A binder for Mediator of RNA polymerase II transcription subunit 18 from Aedes aegypti faced a mixed chemical problem. It had to cover nonpolar side chains spread across helices and strands while also satisfying exposed backbone groups and accommodating nearby acidic residues. All structures and binding effects described here were computed, not measured.

Target sequence: MTTSATPMAAVDLLQQALNSNIIPNQEYLLQGSILDSAAEHLLHRLRGLCDNVDTGPEAFADYEMCLSLKVPNEKTPVMTVRVRKAQDTDAPYQLRYIGQPELGDRNRPTLVRSSLDIACTPHVVDFLTEMGFRVDFEYITKGYMFRKGRMKVTVSKIFKVNSSEPISQSYLVELSVLAPTGQDVIADDMRIFAEQLKPLVQLEKIDYKRFAQMP

Starting binder sequence: SYLTEEDQAEFKQASLIVLRELRKKYDASDPGSEEMLEYVRKTAKRFFLALLMRMKKRREARQ

Modelled complex:
Amino acid sequence: MTTSATPMAAVDLLQQALNSNIIPNQEYLLQGSILDSAAEHLLHRLRGLCDNVDTGPEAFADYEMCLSLKVPNEKTPVMTVRVRKAQDTDAPYQLRYIGQPELGDRNRPTLVRSSLDIACTPHVVDFLTEMGFRVDFEYITKGYMFRKGRMKVTVSKIFKVNSSEPISQSYLVELSVLAPTGQDVIADDMRIFAEQLKPLVQLEKIDYKRFAQMP
Amino acid sequence: SYLTEEDQAEFKQASLIVLRELRKKYDASDPGSEEMLEYVRKTAKRFFLALLMRMKKRREARQ
Repeated sequence: MTTSATPMAAVDLLQQALNSNIIPNQEYLLQGSILDSAAEHLLHRLRGLCDNVDTGPEAFADYEMCLSLKVPNEKTPVMTVRVRKAQDTDAPYQLRYIGQPELGDRNRPTLVRSSLDIACTPHVVDFLTEMGFRVDFEYITKGYMFRKGRMKVTVSKIFKVNSSEPISQSYLVELSVLAPTGQDVIADDMRIFAEQLKPLVQLEKIDYKRFAQMP
Repeated sequence: SYLTEEDQAEFKQASLIVLRELRKKYDASDPGSEEMLEYVRKTAKRFFLALLMRMKKRREARQ
């Protein structure tokens, strides 16, 4: 019984959902950056390689908010989530959780981590703050998205909210796949595709600690 | 096909019961207990992951 009569029973029932196979999807990721002056050349190459030649690349402008939950007087958050909203469409809000990279994936060609995305109404921001999450930072990402089969490529810049000035003079290039757990061949396919973008950009396994100093 | 305000209110109601009890246990413990802090952190993270998974399943069921 999960009624309010036994509070520890409610906690135990939810804890059972935390078994090692709870998050069924993973994100495979490679990243790189290019100078502004090289971006048009890369976009041209991607138009030729990717599926979306008839309509051109999809332009996007997304607002993203990063929120974390902390225990009082602790610096390390319990959990961090992201809320994303496309600024130029009526698409719903997206609540996203990204897990820690898999242990023992040092020899894999790409970063692999669990990923959970939920489409929801704008009420999700109030829902999170009422649960104790606080906003850490927010930003706008603008760029172009291409698809090649299951692969997604984005070429984008990050802006502070309410600013026309980007935070850097470079574009972020991301190659990613979202897929069910256990599809190791995906990383090899991504490496093969990434080779086709050289020497315009070199896509590597992420070291996001270099980006922890950016907003 | 998205998680509605009504869905979120339902999940919030259930979640506040769990969070209230976790807060009571934390408040009743010795201040600065490292064991209690680790228990609270681990329990809260596990709870929120389970909550997110249930929210995703609810959204998928609306398909």

The 63-residue binder comprised an N-terminal loop and two helices. Each mutant was made from, and compared with, the best design up to that point, called the reference.

## Mutant 1: Y2W

The predicted binding outcome for Y2W was a loss. Binder Tyr2 had rested against target Ala119, Cys120 and Thr121. The larger indole reached target Ile118, Val124 and Phe127, but binder Leu3 lost its packing and its backbone hydrogen bond to target Ala119. Tryptophan may have displaced its neighbor.

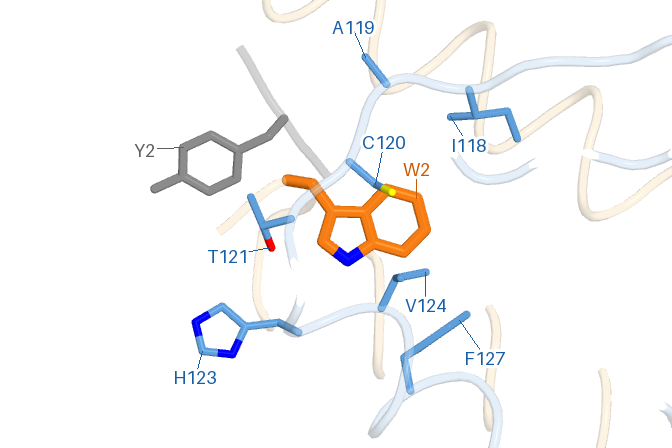
Y2W is shown with the old side chain gray, the new one orange, and target residues, including Ile118, Cys120 and Phe127, blue. Throughout, dashed lines are the polar contacts of just the one model drawn; the text goes by what most predictions agree on, which may be fewer bonds.

## Mutant 2: L3N, R41F, K45Y

L3N, R41F and K45Y yielded a binder expected to grip far less firmly. Binder Leu3 had packed against target Ile118 and Cys120, and binder Arg41 had hydrogen-bonded to the backbone of target Thr76. Neither replacement suited its old role, but no reliable complex emerged, and blame could not be assigned.

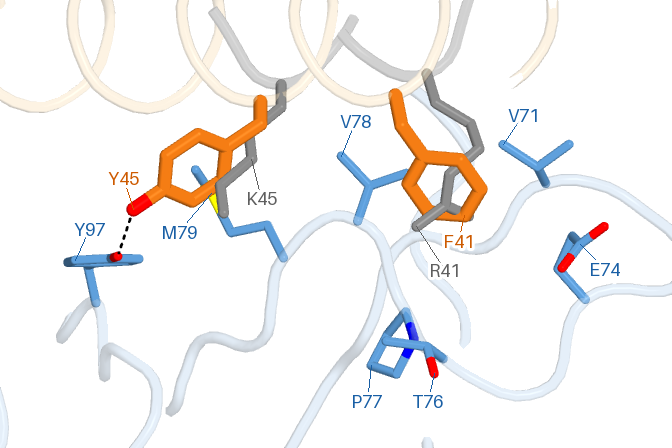
R41F and K45Y are shown with target Thr76, Val78 and Tyr97.

## Mutant 3: L52M

For L52M, predicted binding was far lower. In the binder's second helix, either side chain met target Leu95, Tyr97, Leu116 and Ile118, so the local contacts did not explain the drop. Branched leucine perhaps fitted this surface better than flexible methionine.

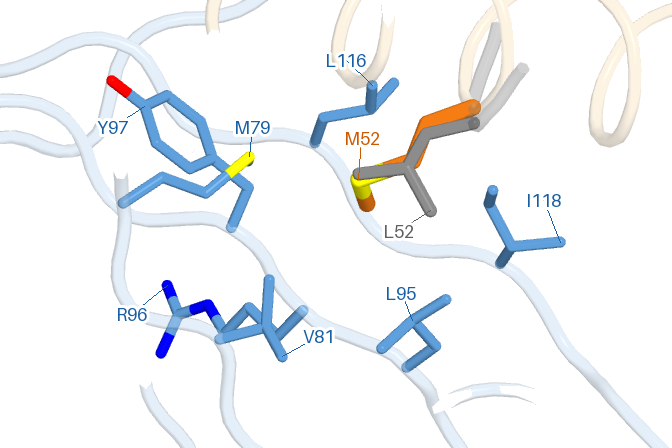
L52M is shown with target Leu95, Tyr97, Leu116 and Ile118.

## Mutant 4: T43Y

Computed affinity after T43Y stood far below that of the reference. Binder Thr43, in the second helix, had made no persistent target contact, and the mutant could not be placed reliably. There may have been no room for an aromatic ring.

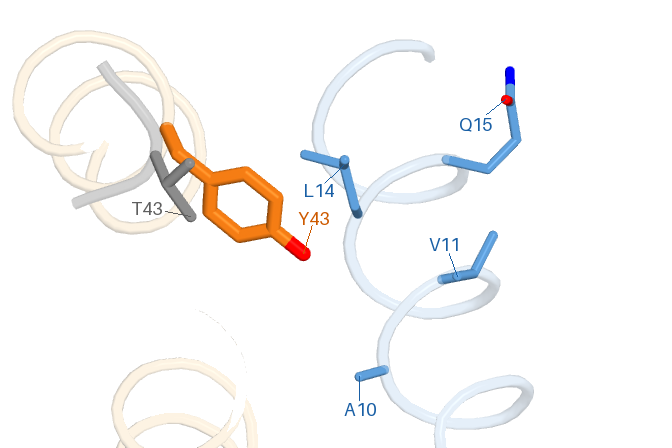
T43Y is shown with target Ala10, Val11 and Leu14.

## Mutant 5: S15F, F47T

Carrying S15F and F47T, the binder was improved in predicted binding. In its first helix, Ser15 had touched only target Met131, whereas phenylalanine also reached target Leu69. In its second, Thr47 gave up the contact Phe47 had made with target Leu14. Fuller burial of the leucine and methionine plausibly helped, although neither mutation was tested alone. This mutant became the reference.

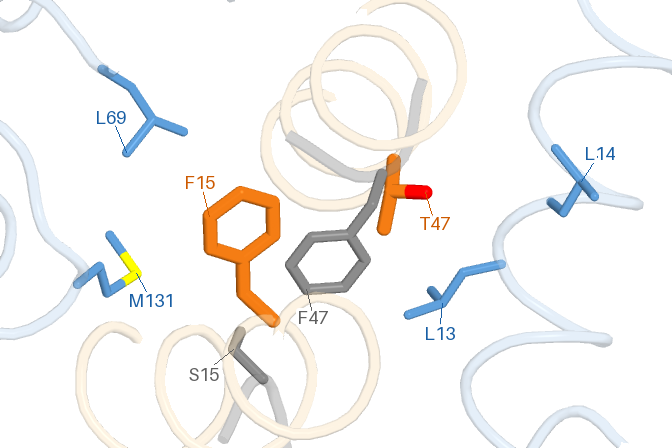
S15F and F47T are shown with target Leu14, Leu69 and Met131.

## Mutant 6: S1M, L37W

The mutant with S1M and L37W had similar modelled affinity to the reference. Binder residue 1 still only grazed target Ala119, and Trp37 met the same target residues as leucine, Val71 and Glu74. The extra bulk found no new partners, and neither mutation was kept.

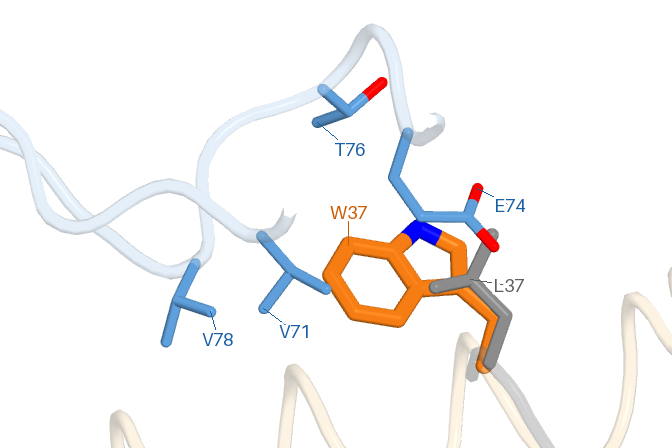
L37W is shown with target Val71 and Glu74.

## Mutant 7: Y2M, Q8V, K45V

The computed result of Y2M, Q8V and K45V was a large loss of binding. Binder residue 2 moved from target Ala119 to Thr121, Val8 could not reproduce glutamine's hydrogen bond to that threonine, and residue 45 lost target Met79. The whole binder shifted, and its Leu3 lost packing and a backbone hydrogen bond, suggesting a loosened loop.

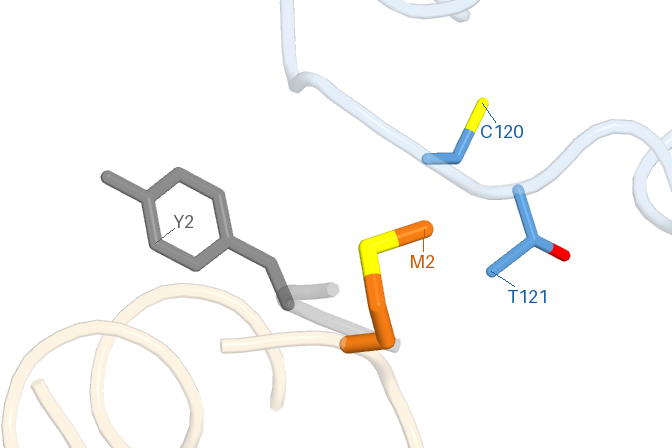
Y2M is shown with target Cys120 and Thr121.

## Mutant 8: F11D

F11D gave a binder predicted to hold the target about as firmly as the reference. Binder Phe11 had lain against target Phe127 and Met131, while aspartate made no lasting contact. The contacts did not explain this tolerance, though binder Lys12 and Phe15 may have covered the patch adequately. Phe11 was retained.

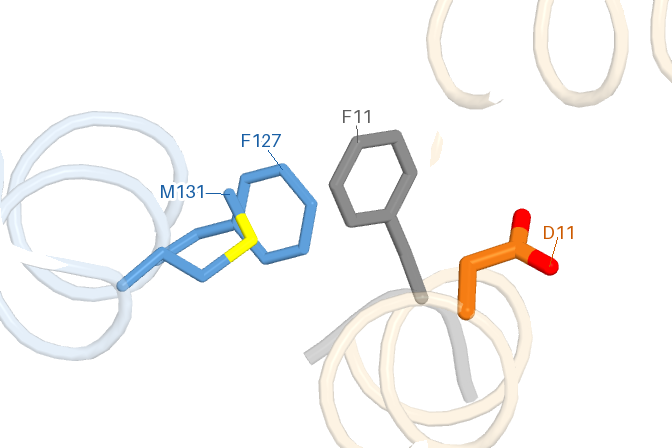
F11D is shown with target Phe127 and Met131.

## Mutant 9: Y2N

With Y2N, modelled binding was much lower. Asparagine kept tyrosine's contact with target Ala119 and added target Pro92 and Cys120, while binder Leu37, Lys45 and Leu49 each lost a partner. Since tryptophan had also scored poorly, this position appeared sensitive to both size and chemistry.

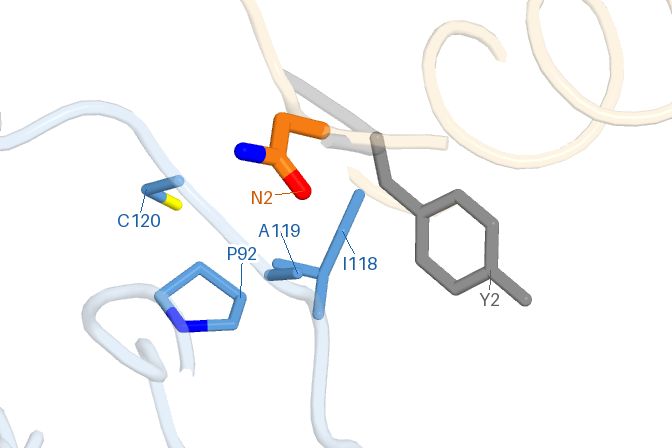
Y2N is shown with target Pro92, Ala119 and Cys120.

## Mutant 10: L3F, K12L, E21Y

Predicted affinity after L3F, K12L and E21Y fell below that of the reference. Binder Phe3 reached target Phe127, and binder Tyr21 met target Ala10 and Leu14. However, the backbone hydrogen bond to target Thr121 disappeared, as did the salt bridge from binder Lys12 to target Glu130. The added packing may not have repaid these polar losses.

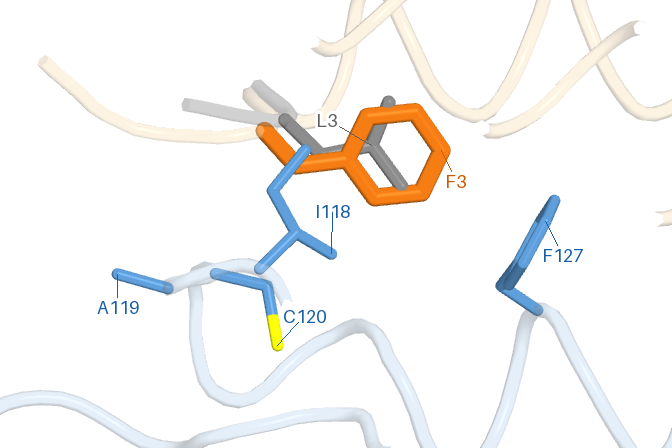
L3F is shown with target Ile118, Cys120 and Phe127.

## Mutant 11: L3V, F48V, L49M

Bearing L3V, F48V and L49M, the binder was severely impaired in computed binding. Binder Phe48 had sat among target Met79, Val81, Leu128 and Phe133, with binder Leu49 against target Ile23, Met79 and Tyr97. Valine probably underfilled the sites at positions 3 and 48, but there was no dependable structure to confirm this.

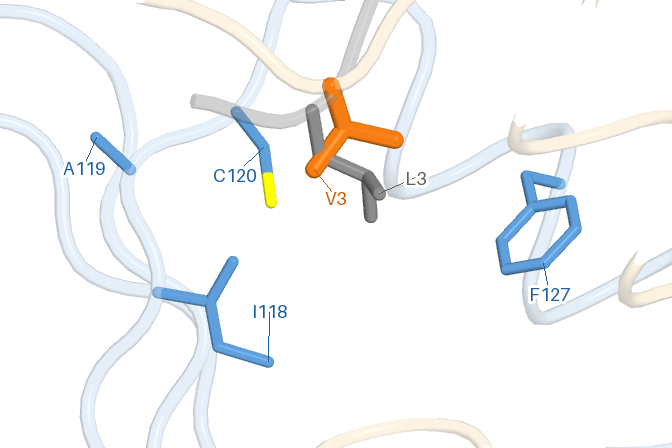
L3V is shown with target Ile118 and Cys120.

## Mutant 12: R54V

The R54V mutant had higher predicted affinity and became the reference. Binder Arg54 had only brushed target Leu13 and Gln16, whereas valine settled against both and against target Ala17. A compact, uncharged side chain apparently suited this largely nonpolar helix face, which binder Glu10, Ala14 and Leu51 also engaged more fully.

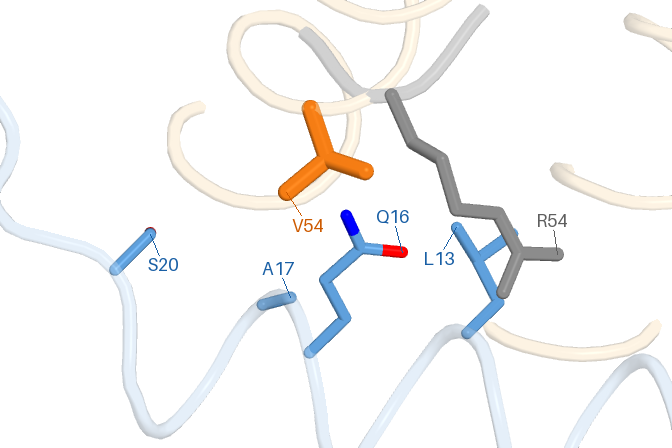
R54V is shown with target Leu13, Gln16 and Ala17.

## Mutant 13: A9E, K45Q

A9E with K45Q brought no clear gain or loss in modelled binding. Binder Gln45 kept lysine's contact with target Met79 and hydrogen-bonded to the backbone of target Val78. Binder Glu9, however, placed a like charge near target Glu130. These effects may have cancelled, and the reference stood.

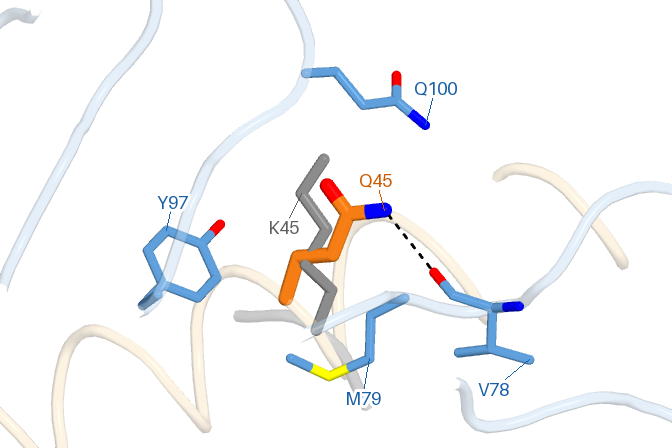
K45Q is shown with target Val78, Met79 and Gln100.

## Mutant 14: A9E, K45Q, M53A

For A9E, K45Q and M53A, predicted binding was steady, leaving the reference in place. The same hydrogen bond and charge opposition recurred, while binder residue 53 exchanged target Leu116 for Ile22. Comparison with the preceding mutant suggested that methionine's length mattered little here.

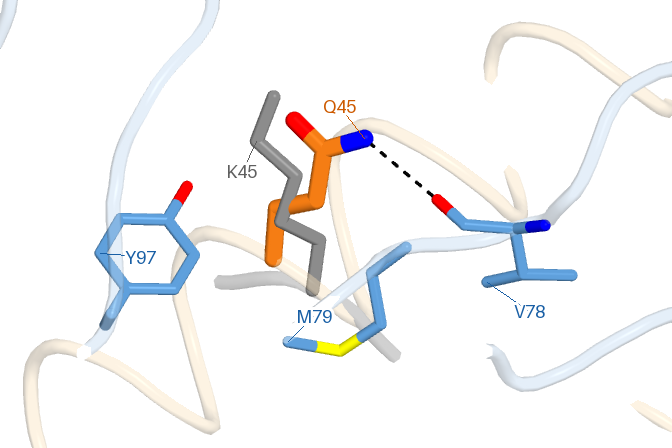
K45Q is shown with target Val78, Met79 and Tyr97.

## Mutant 15: L3M, K45Q, R59V

Expected affinity after L3M, K45Q and R59V stood slightly above that of the reference. Binder Met3 reached target Phe127 while preserving leucine's packing and, unlike phenylalanine, both backbone hydrogen bonds. Binder Gln45 again bonded to target Val78, and binder Val59 just grazed target Ile118. The small gain could not be apportioned, and all three mutations were carried forward.

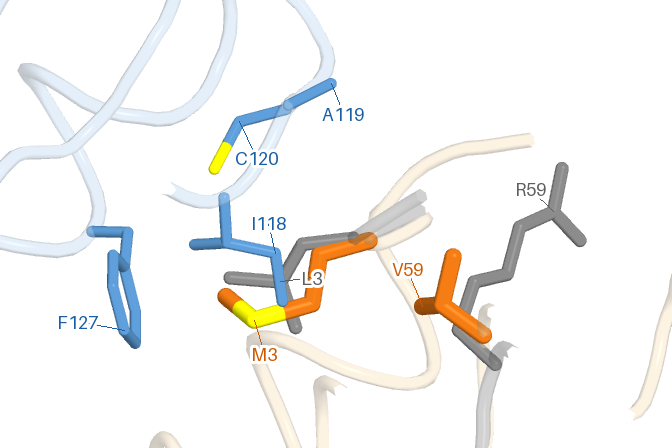
L3M and R59V are shown with target Ile118, Cys120 and Phe127.

## Mutant 16: Q8E, L37F

Carrying Q8E and L37F, the binder was essentially unchanged in predicted binding. Binder Glu8 added a hydrogen bond to the backbone of target Thr121, and binder Phe37 extended onto target Thr76 and Val78. Binder Met3 lost its own bond to Thr121 and its contact with target Phe127, possibly offsetting these additions. Neither mutation was kept.

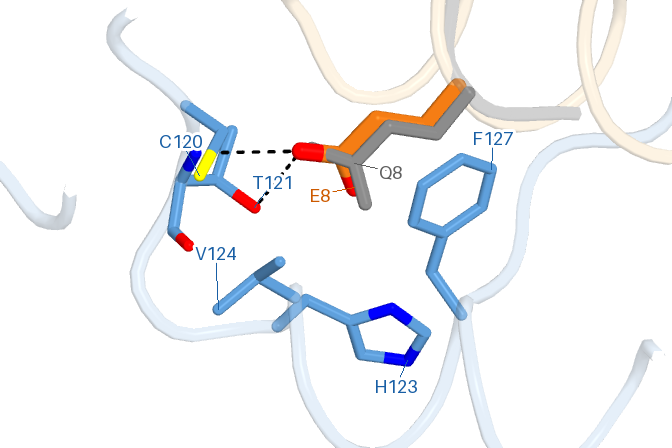
Q8E is shown with target Thr121 and Phe127.

## Mutant 17: K12L, M53N

The mutant combining K12L and M53N had similar computed affinity and was not adopted. Binder Leu12 replaced the salt bridge to target Glu130 with packing, while binder Asn53 largely withdrew from target Ile22, Ile23, Pro24 and Leu116. Neither original interaction seemed essential, which made the salt bridge alone an unlikely explanation for mutant 10.

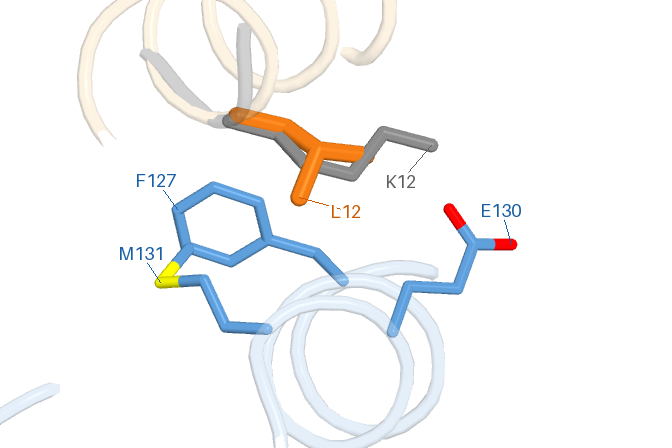
K12L is shown with target Phe127, Glu130 and Met131.

## What the target favored

Mutant 15 was the best design overall. It carried L3M, S15F, K45Q, F47T, R54V and R59V, and its predicted binding was far better than that of the start.

Final binder sequence: SYMTEEDQAEFKQAFLIVLRELRKKYDASDPGSEEMLEYVRKTAQRTFLALLMVMKKRVEARQ

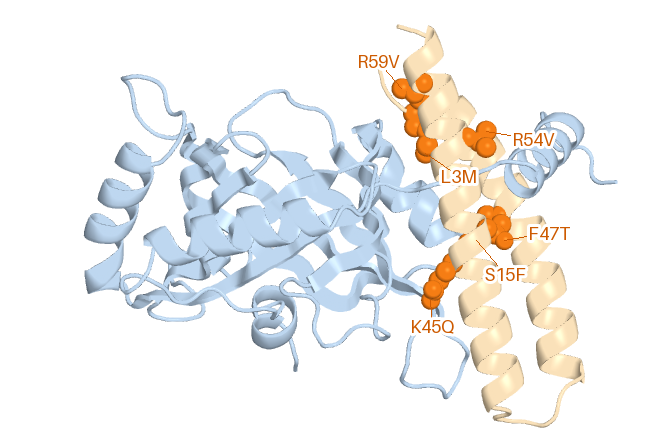
The final complex is shown with the target pale blue, the binder pale orange, and side chains that differ from the start as orange spheres.

The predictions favored a binder loop paired through its backbone with target Ala119 and Thr121, with tyrosine at position 2 and leucine or methionine at 3. Along the binder's helices, they favored nonpolar side chains of matched size: Phe15 over target Leu69 and Met131, Phe48 against target Met79, Val81 and Phe133, Leu52 on target Leu116 and Ile118, and compact Val54 beside target Leu13 and Ala17. Of these four, only positions 52 and 54 were tested singly. Hydrogen-bonding side chains at binder positions 8 and 45 suited target Thr121 and the Val78 backbone.

The predictions disfavored replacing binder Tyr2, methionine at 52 and tyrosine at 43, as well as combinations that shrank Phe48 or disturbed the loop's pairing. Binder positions 11, 12, 37 and 53 appeared more forgiving, and extra contacts brought no predicted benefit when the loop's backbone bonds were lost in exchange.